Mutations in a minibinder against an ASCH domain protein

The starting design was a helical minibinder of 77 residues, set against an ASCH domain-containing protein from the Microgenomates group.

Target: MDKQSNVIGFAPNLVPLIKKGTKTLTYRVGDKYGYLKVGDKILFKNSENNKVVGELEITETNWTTFKDLPIDRQGHEIYPSKQAQKDTFKKYYKQDIKDNEPILVLGFKLLTLQKGN

Starting design: MRRRRRMSRRQRRRLRRILRRKRREGASRRALRRVRRIFEQAKTEDALLMALAALFQMEPSLDQAFLNELIELAESQ

Computed backbone of the complex, before any changes:
Amino acid sequence: MDKQSNVIGFAPNLVPLIKKGTKTLTYRVGDKYGYLKVGDKILFKNSENNKVVGELEITETNWTTFKDLPIDRQGHEIYPSKQAQKDTFKKYYKQDIKDNEPILVLGFKLLTLQKGN
Amino acid sequence: MRRRRRMSRRQRRRLRRILRRKRREGASRRALRRVRRIFEQAKTEDALLMALAALFQMEPSLDQAFLNELIELAESQ
């Protein structure tokens, strides 16, 4: 049985972009968030200090592969190359990322900000 | 639909000044050239911000305060 999570983390530099509505997509390796469906709500946090920032509504869930993952889709950070994207994933997951690695694409929108954010 | 982005002369001067200061503070020359290129090449404000976000994920020597400063510059008119 896959572990469920009620919180999804983002690096501190991405939090302002989520608040602005500029960032609406995240790409995840592994199945931790595979249980999410369109319409589900999830809290999001600053992964550096673990503080909850607010709540998101899921607007998209799709599985793809690393090979097919775009480097420049609107709503996600734009990488200068596929190698740069791979290097970033390797850094975050501390493992090699193969072309056929399953990637969960989550789309979302901001619902609420926690008080003080 | 989205407004096409161009840097004004004022924004170019402000960016140049910011980048020179960050270089004096020790930021990588390569990283700062990438910042300048992103500002020059991005077609929309959203594309600009998202390219900066990816760069800052790849360049740990560039900090959140600097990113915030660049976001403010991108939004200024």
């Amino acid at each position: 049985m896959d572990k469920q999570s009620n919180v999804i983390g983002f690096a501190p530099n991405l939090v302002p972009l989520i608040k602005k509505g500029t960032k609406t997509l995240t790409y995840r390796v592994g199945d931790k968030y595979g249980y999410l469906k369109v319409g589900d709500k999830i809290l999001f946090k600053n992964s550096e200090n673990n503080k909850v920032v607010g709540e998101l509504e899921i607007t998209e869930t799709n599985w793809t592969t690393f090979k097919d993952l775009p480097i420049d889709r609107q709503g996600h950070e734009i990488y200068p190359s596929k190698q740069a994207q791979k290097d970033t994933f390797k850094k975050y997951y501390k493992q090699d990322i193969k072309d056929n690695e399953p990637i969960l694409v989550l789309g979302f929108k901001l619902l609420t900000l926690q008080k003080g954010n | 639909m989205r407004r096409r982005r161009r840097m004004s002369r004022r924004q170019r001067r402000r960016l140049r000044r910011i980048l020179r200061r960050k270089r004096r503070e020790g930021a990588s020359r390569r990283a700062l050239r990438r910042v300048r290129r992103i500002f020059e090449q991005a077609k929309t404000e959203d594309a600009l911000l998202m390219a900066l976000a990816a760069l800052f994920q790849m360049e740990p020597s560039l900090d959140q305060a600097f990113l915030n400063e660049l976001i403010e510059l991108a939004e200024s008119q």

Binder helix 3 lay across the target's T22–K23 and G75–P80 loop segments and reached the helical residues A84 and K91. Helix 4 ran beside the target's P12, N13 and K20. All structures and effects described here were computed, and none was measured by experiment. Each new design was made from, and compared with, the best so far, called the parent.

Design 1. R2→Y changed a loop residue with no steady target contact. M50→Y changed a helix 3 residue that rested against target T22, K23 and G75–I78 and shared a backbone hydrogen bond with I78. The design ranked far worse and was dropped. No reliable pose emerged. A rigid ring may not fit where methionine bent between the loops, although the mutations were not separated.

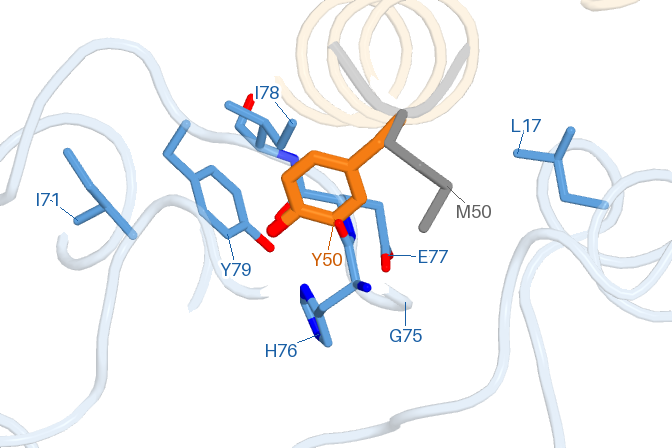
M50→Y laid onto the parent's pose near target G75–Y79, with the old side chain gray, the new one orange and target residues blue. The close-ups each come from a single predicted structure, whose polar contacts are dashed; the description keeps to bonds found in a majority of the models.

Design 2. A51→L and Q57→L were both in helix 3. A51 had grazed target I78, while Q57 hydrogen-bonded to E77, Y79 and, through its backbone, K91. The ranking hardly moved, so the parent stayed. L51 packed against I78, and L57 against N13, L14 and E77. Added nonpolar contact may have offset the lost hydrogen bonds.

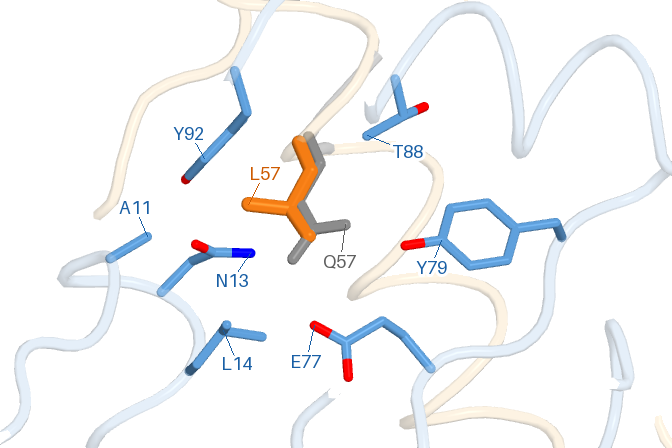
Q57→L among target N13, L14, E77 and Y79.

Design 3. I18→L altered a helix 1 residue with no lasting contact with the target. It was predicted to improve binding and became the parent. L18 made no steady contact either, and the binder lost Q57's hydrogen bond to target Y79 and M58's packing against P80. The contacts did not explain the gain.

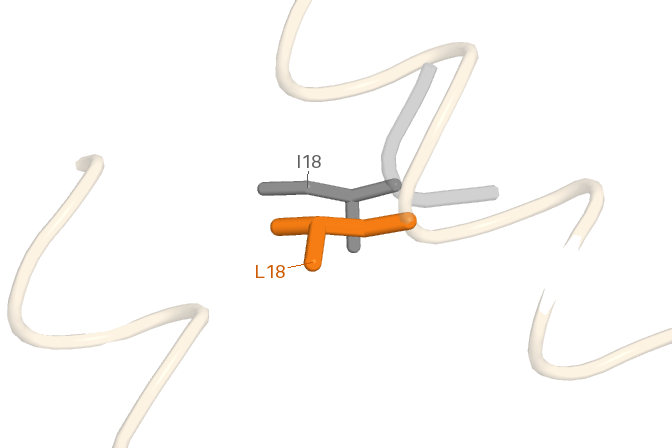
I18→L, with no target residue near enough to draw.

Design 4. A51→R replaced the alanine that brushed target I78, and Q64→N shortened a helix 4 residue that lay against target N13 and hydrogen-bonded to its backbone. This design ranked better, and both mutations were carried forward. R51 packed on I78, and N64 on P12 and N13. Arginine's long aliphatic stem may have covered I78 better, but either mutation could have been responsible.

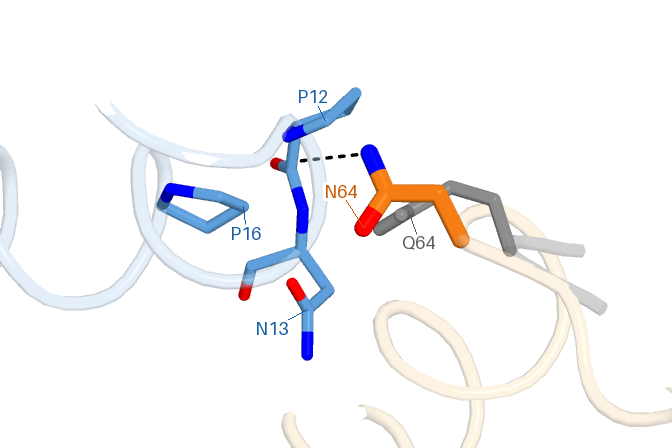
Q64→N beside target P12, N13 and P16.

Design 5. M1→Q changed a loop residue that only skimmed target Q74. Q57→K replaced the glutamine then hydrogen-bonded to target E77 and Y79 and resting on T88. The pair was predicted to impair binding and was discarded. Q1 had no steady contact. K57 formed a salt bridge with E77 and packed on L14 and T88, but lost the Y79 bond. Confining a charge in this partly nonpolar site may have cost more than the salt bridge returned.

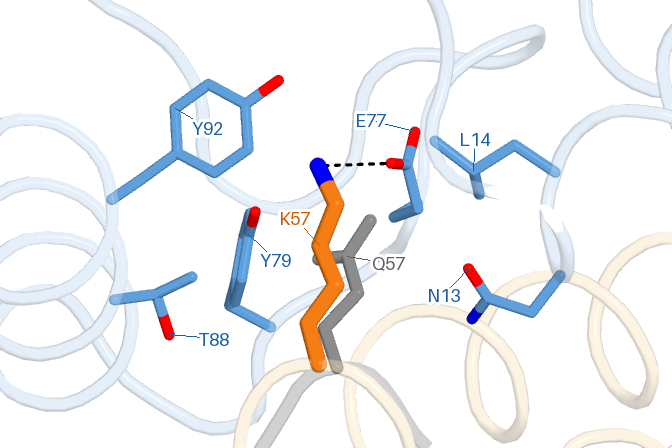
Q57→K among target L14, E77, Y79 and T88.

Design 6. M1→P came with N68→W in helix 4. The old residues had made only glancing contact with target Q74 and P16, respectively. The design ranked worse than the parent, which was retained. P1 made no steady contact, while W68 packed against P16. Aromatic rings often sit well on proline, so the contacts offered no clear reason for the decline.

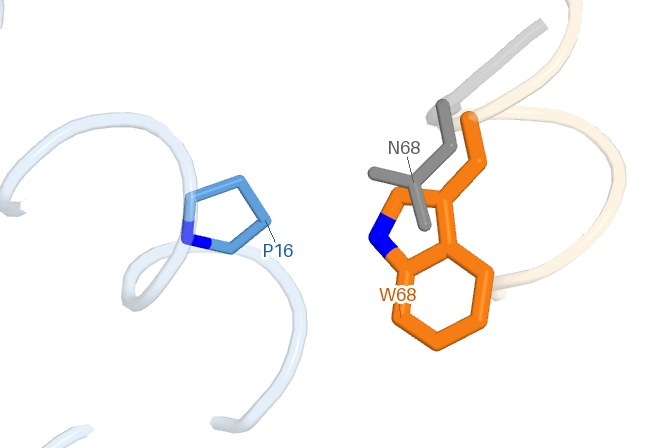
N68→W next to target P16.

Design 7. D46→E and R51→H changed helix 3 residues that packed on target T22 and I78, respectively. Predicted binding was impaired, and neither was kept. H51 still lay on I78, and binder M58 gained contacts with target D87 and T88, but E46 only brushed T22, Q74 and G75. The longer acid may have fitted T22 less well, though histidine could have shared the blame.

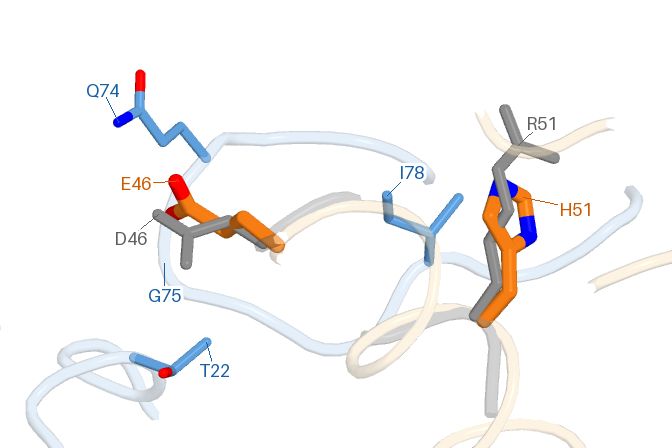
D46→E and R51→H near target T22, Q74, G75 and I78.

Design 8. N64→V replaced the asparagine lying against target P12 and N13. It ranked level with the parent and was not adopted. Valine touched the same residues, while binder M58 picked up target D87, T88 and K91. A compact side chain, polar or not, appeared sufficient at position 64.

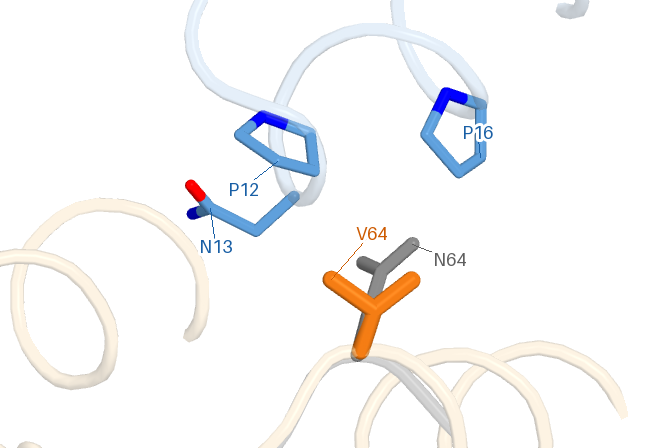
N64→V beside target P12, N13 and P16.

Design 9. E45→N removed the helix 3 charge that formed a salt bridge with target K20, and M50→V shortened the side chain lying between the target's loops. The pair was predicted to impair binding severely and was dropped. The complex could not be placed with confidence. Valine branches close to the backbone, which may have crowded the hydrogen bond to target I78, and the lost charge may also have mattered.

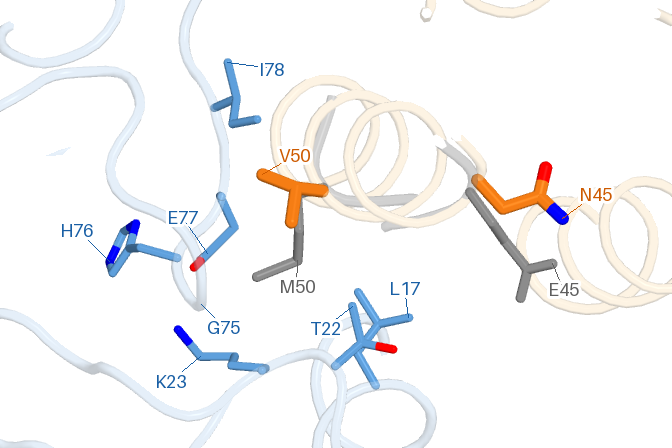
M50→V and E45→N laid onto the parent's pose near target T22, K23 and G75–I78.

Design 10. E45→D shortened the acid paired with target K20, and M50→I replaced the methionine against T22, K23 and G75–I78. The design ranked far worse, leaving the parent in place. Again there was no dependable pose. Keeping both the charge and a sizeable hydrophobic side chain was not enough, perhaps because isoleucine branches like valine or because aspartate lacked the reach.

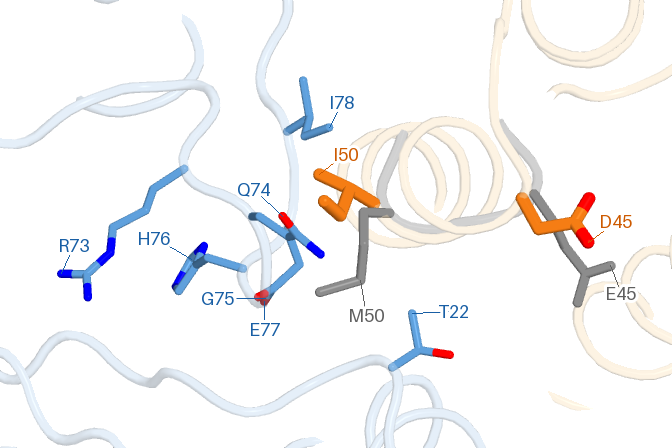
M50→I and E45→D laid onto the parent's pose near target T22 and G75–I78.

Design 11. A53→P changed a helix 3 residue packed against target E77, and N68→H changed the one skimming target P16. A large impairment of binding was predicted, and the design was rejected. No convincing pose was found. Proline was the likelier cause, since it lacks the backbone NH that a helix needs and could have distorted helix 3.

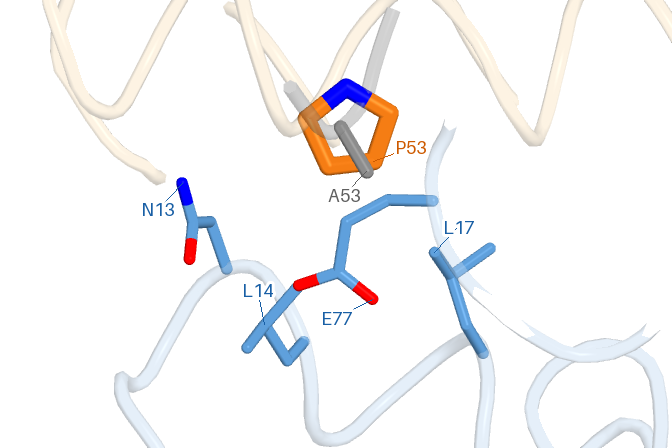
A53→P near target N13, L14, L17 and E77.

Design 12. A53→S and A54→L enlarged neighbouring alanines that sat against target E77 and Y79, respectively. This design ranked far below the parent and was set aside. S53 hydrogen-bonded to target N13 and L54 still packed on Y79, but binder M50 lost its backbone hydrogen bond with I78. The extra bulk probably propped helix 3 away from the loop.

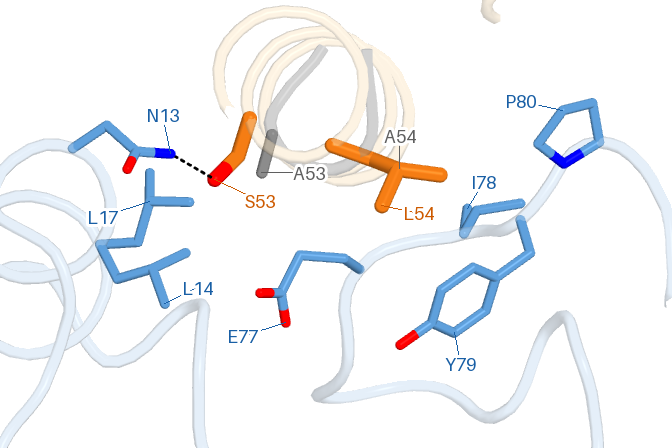
A53→S and A54→L near target N13, E77, I78 and Y79.

Design 13. D46→W replaced the aspartate resting on target T22. On its own it was predicted to impair binding greatly, so the parent stood. W46 touched T22, Q74 and I78, yet the wider contact did not help. Together with design 7, this suggested that a short polar side chain suited the site better than a larger one.

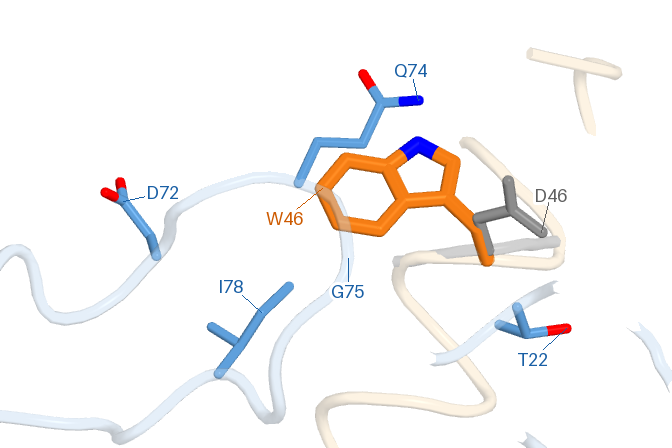
D46→W among target T22, Q74, G75 and I78.

Design 14. A47→E changed a helix 3 residue that grazed target I78, and L67→F changed a helix 4 residue packed against target N13. The design ranked better and took over as parent with both mutations. E47 still only grazed I78, whereas F67 reached L17 as well as N13. Covering that nonpolar leucine was a plausible source of the gain, though F67 was not tested alone.

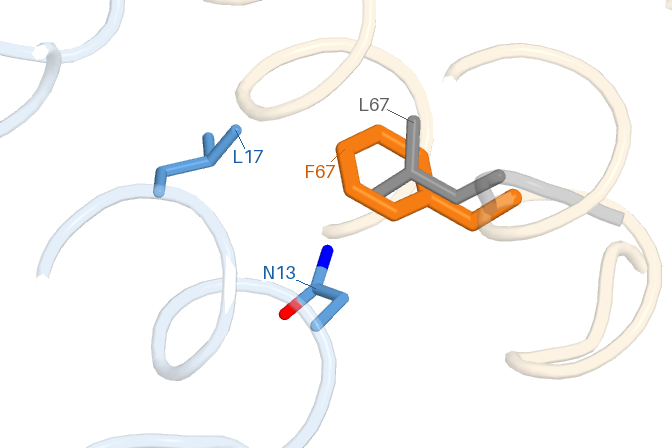
L67→F against target N13 and L17.

Design 15. M50→S cut back the side chain between the target's loops, and F56→S replaced a helix 3 ring that made slight contact with target N13. Predicted binding was essentially unchanged, and the parent was kept. S50 retained E77, I78 and the backbone hydrogen bond. S56 hydrogen-bonded to N13, which binder N64 let go. Methionine was therefore dispensable in this pairing, possibly because small, unbranched serine still let the backbones meet.

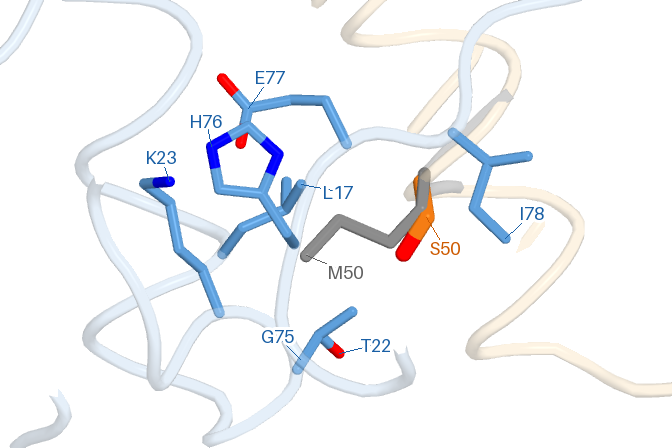
M50→S near target T22, K23 and G75–I78.

Design 16. Q57→H replaced the glutamine that hydrogen-bonded to target E77, Y79 and K91 and packed on T88 and Y92. The design ranked far worse and was abandoned. The binder shifted, and H57 hydrogen-bonded to target E101 instead. Binder E45 lost its salt bridge with K20, D46 its hydrogen bond to T22, and M50 its packing there. The stiff ring presumably could not fit where more flexible side chains had.

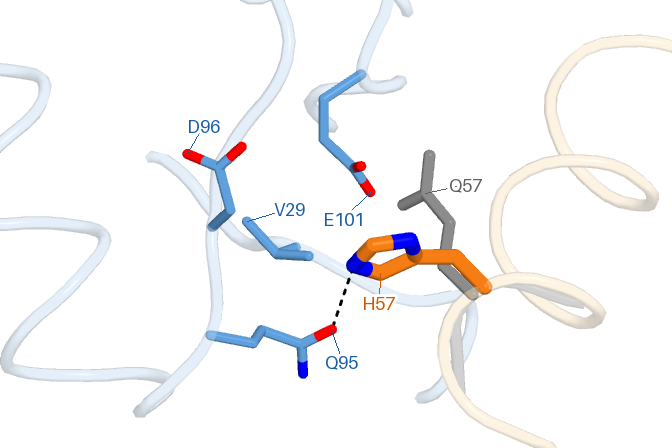
Q57→H, with the old binder laid onto the new pose, near target V29, Q95, D96 and E101.

Design 17. L49→Y in helix 3 and F67→W in helix 4 enlarged residues that both touched target L17, with F67 also on N13. The pair ranked about the same as the parent and was not taken forward. Y49 added contact with K20, and W67 hydrogen-bonded to the backbone of N13. These gains may have been cancelled as binder E45 lost its salt bridge and N64 its packing on N13.

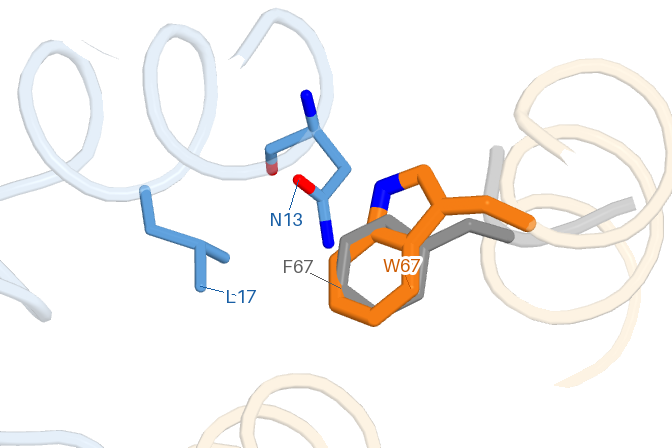
F67→W against target N13 and L17.

Design 18. E47→Q and N68→K changed residues that lightly touched target I78 and P16, respectively. No real change in binding was predicted, and the parent remained. Q47 still skimmed I78, and K68 had no steady contact. Both positions seemed peripheral, and the charge at 47 appeared to matter little.

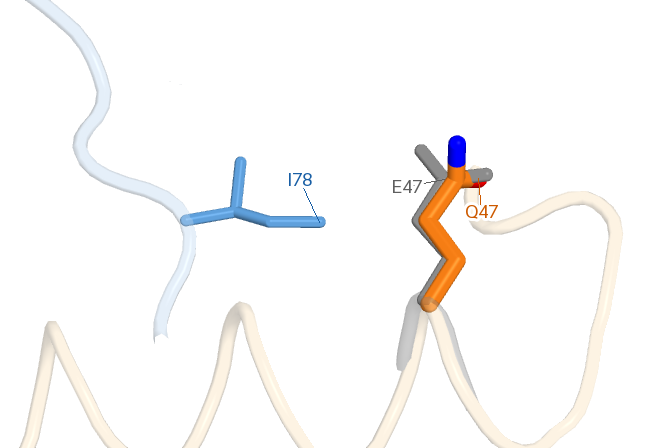
E47→Q beside target I78.

The best design overall was design 14, carrying I18→L, A47→E, A51→R, Q64→N and L67→F. It ranked far better than the start, and its interface was predicted with confidence.

Final design: MRRRRRMSRRQRRRLRRLLRRKRREGASRRALRRVRRIFEQAKTEDELLMRLAALFQMEPSLDNAFFNELIELAESQ

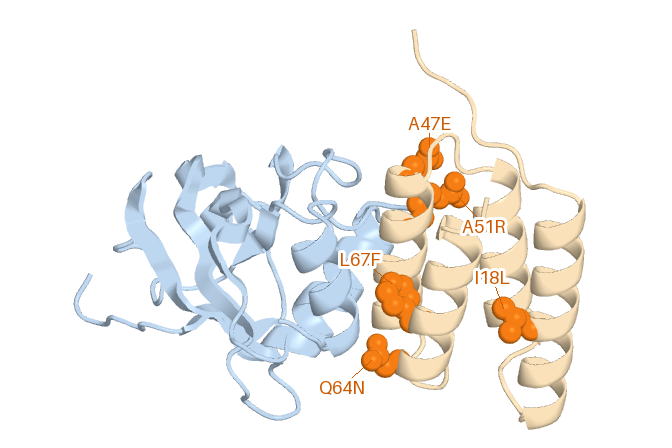
The final complex, with the target pale blue, the binder pale orange and side chains that differ from the start as orange spheres.

Against this target, the predictions favored an intact helix 3 held close to the G75–P80 loop, with a backbone hydrogen bond from binder position 50 to target I78. Unbranched side chains suited that position: methionine, or serine when paired with S56. Alanines at 53 and 54 kept the fit close, and R51 lay over I78. Short, polar D46 suited target T22. Q57 bridged target E77 and Y79, although leucine was tolerated alongside L51.

Along the target's P12–K20 helix, the predictions favored a compact residue at binder position 64 and nonpolar cover of target L17 by L49 and F67. Binder E45 and E75 paired with target K20, though neither was tested alone.

The clearest things to avoid were tryptophan at 46 and histidine at 57, each heavily penalized by itself. Designs with tyrosine, valine or isoleucine at 50, proline at 53, or both 53 and 54 enlarged also ranked far worse, and one with lysine at 57 ranked worse, but these all involved paired mutations.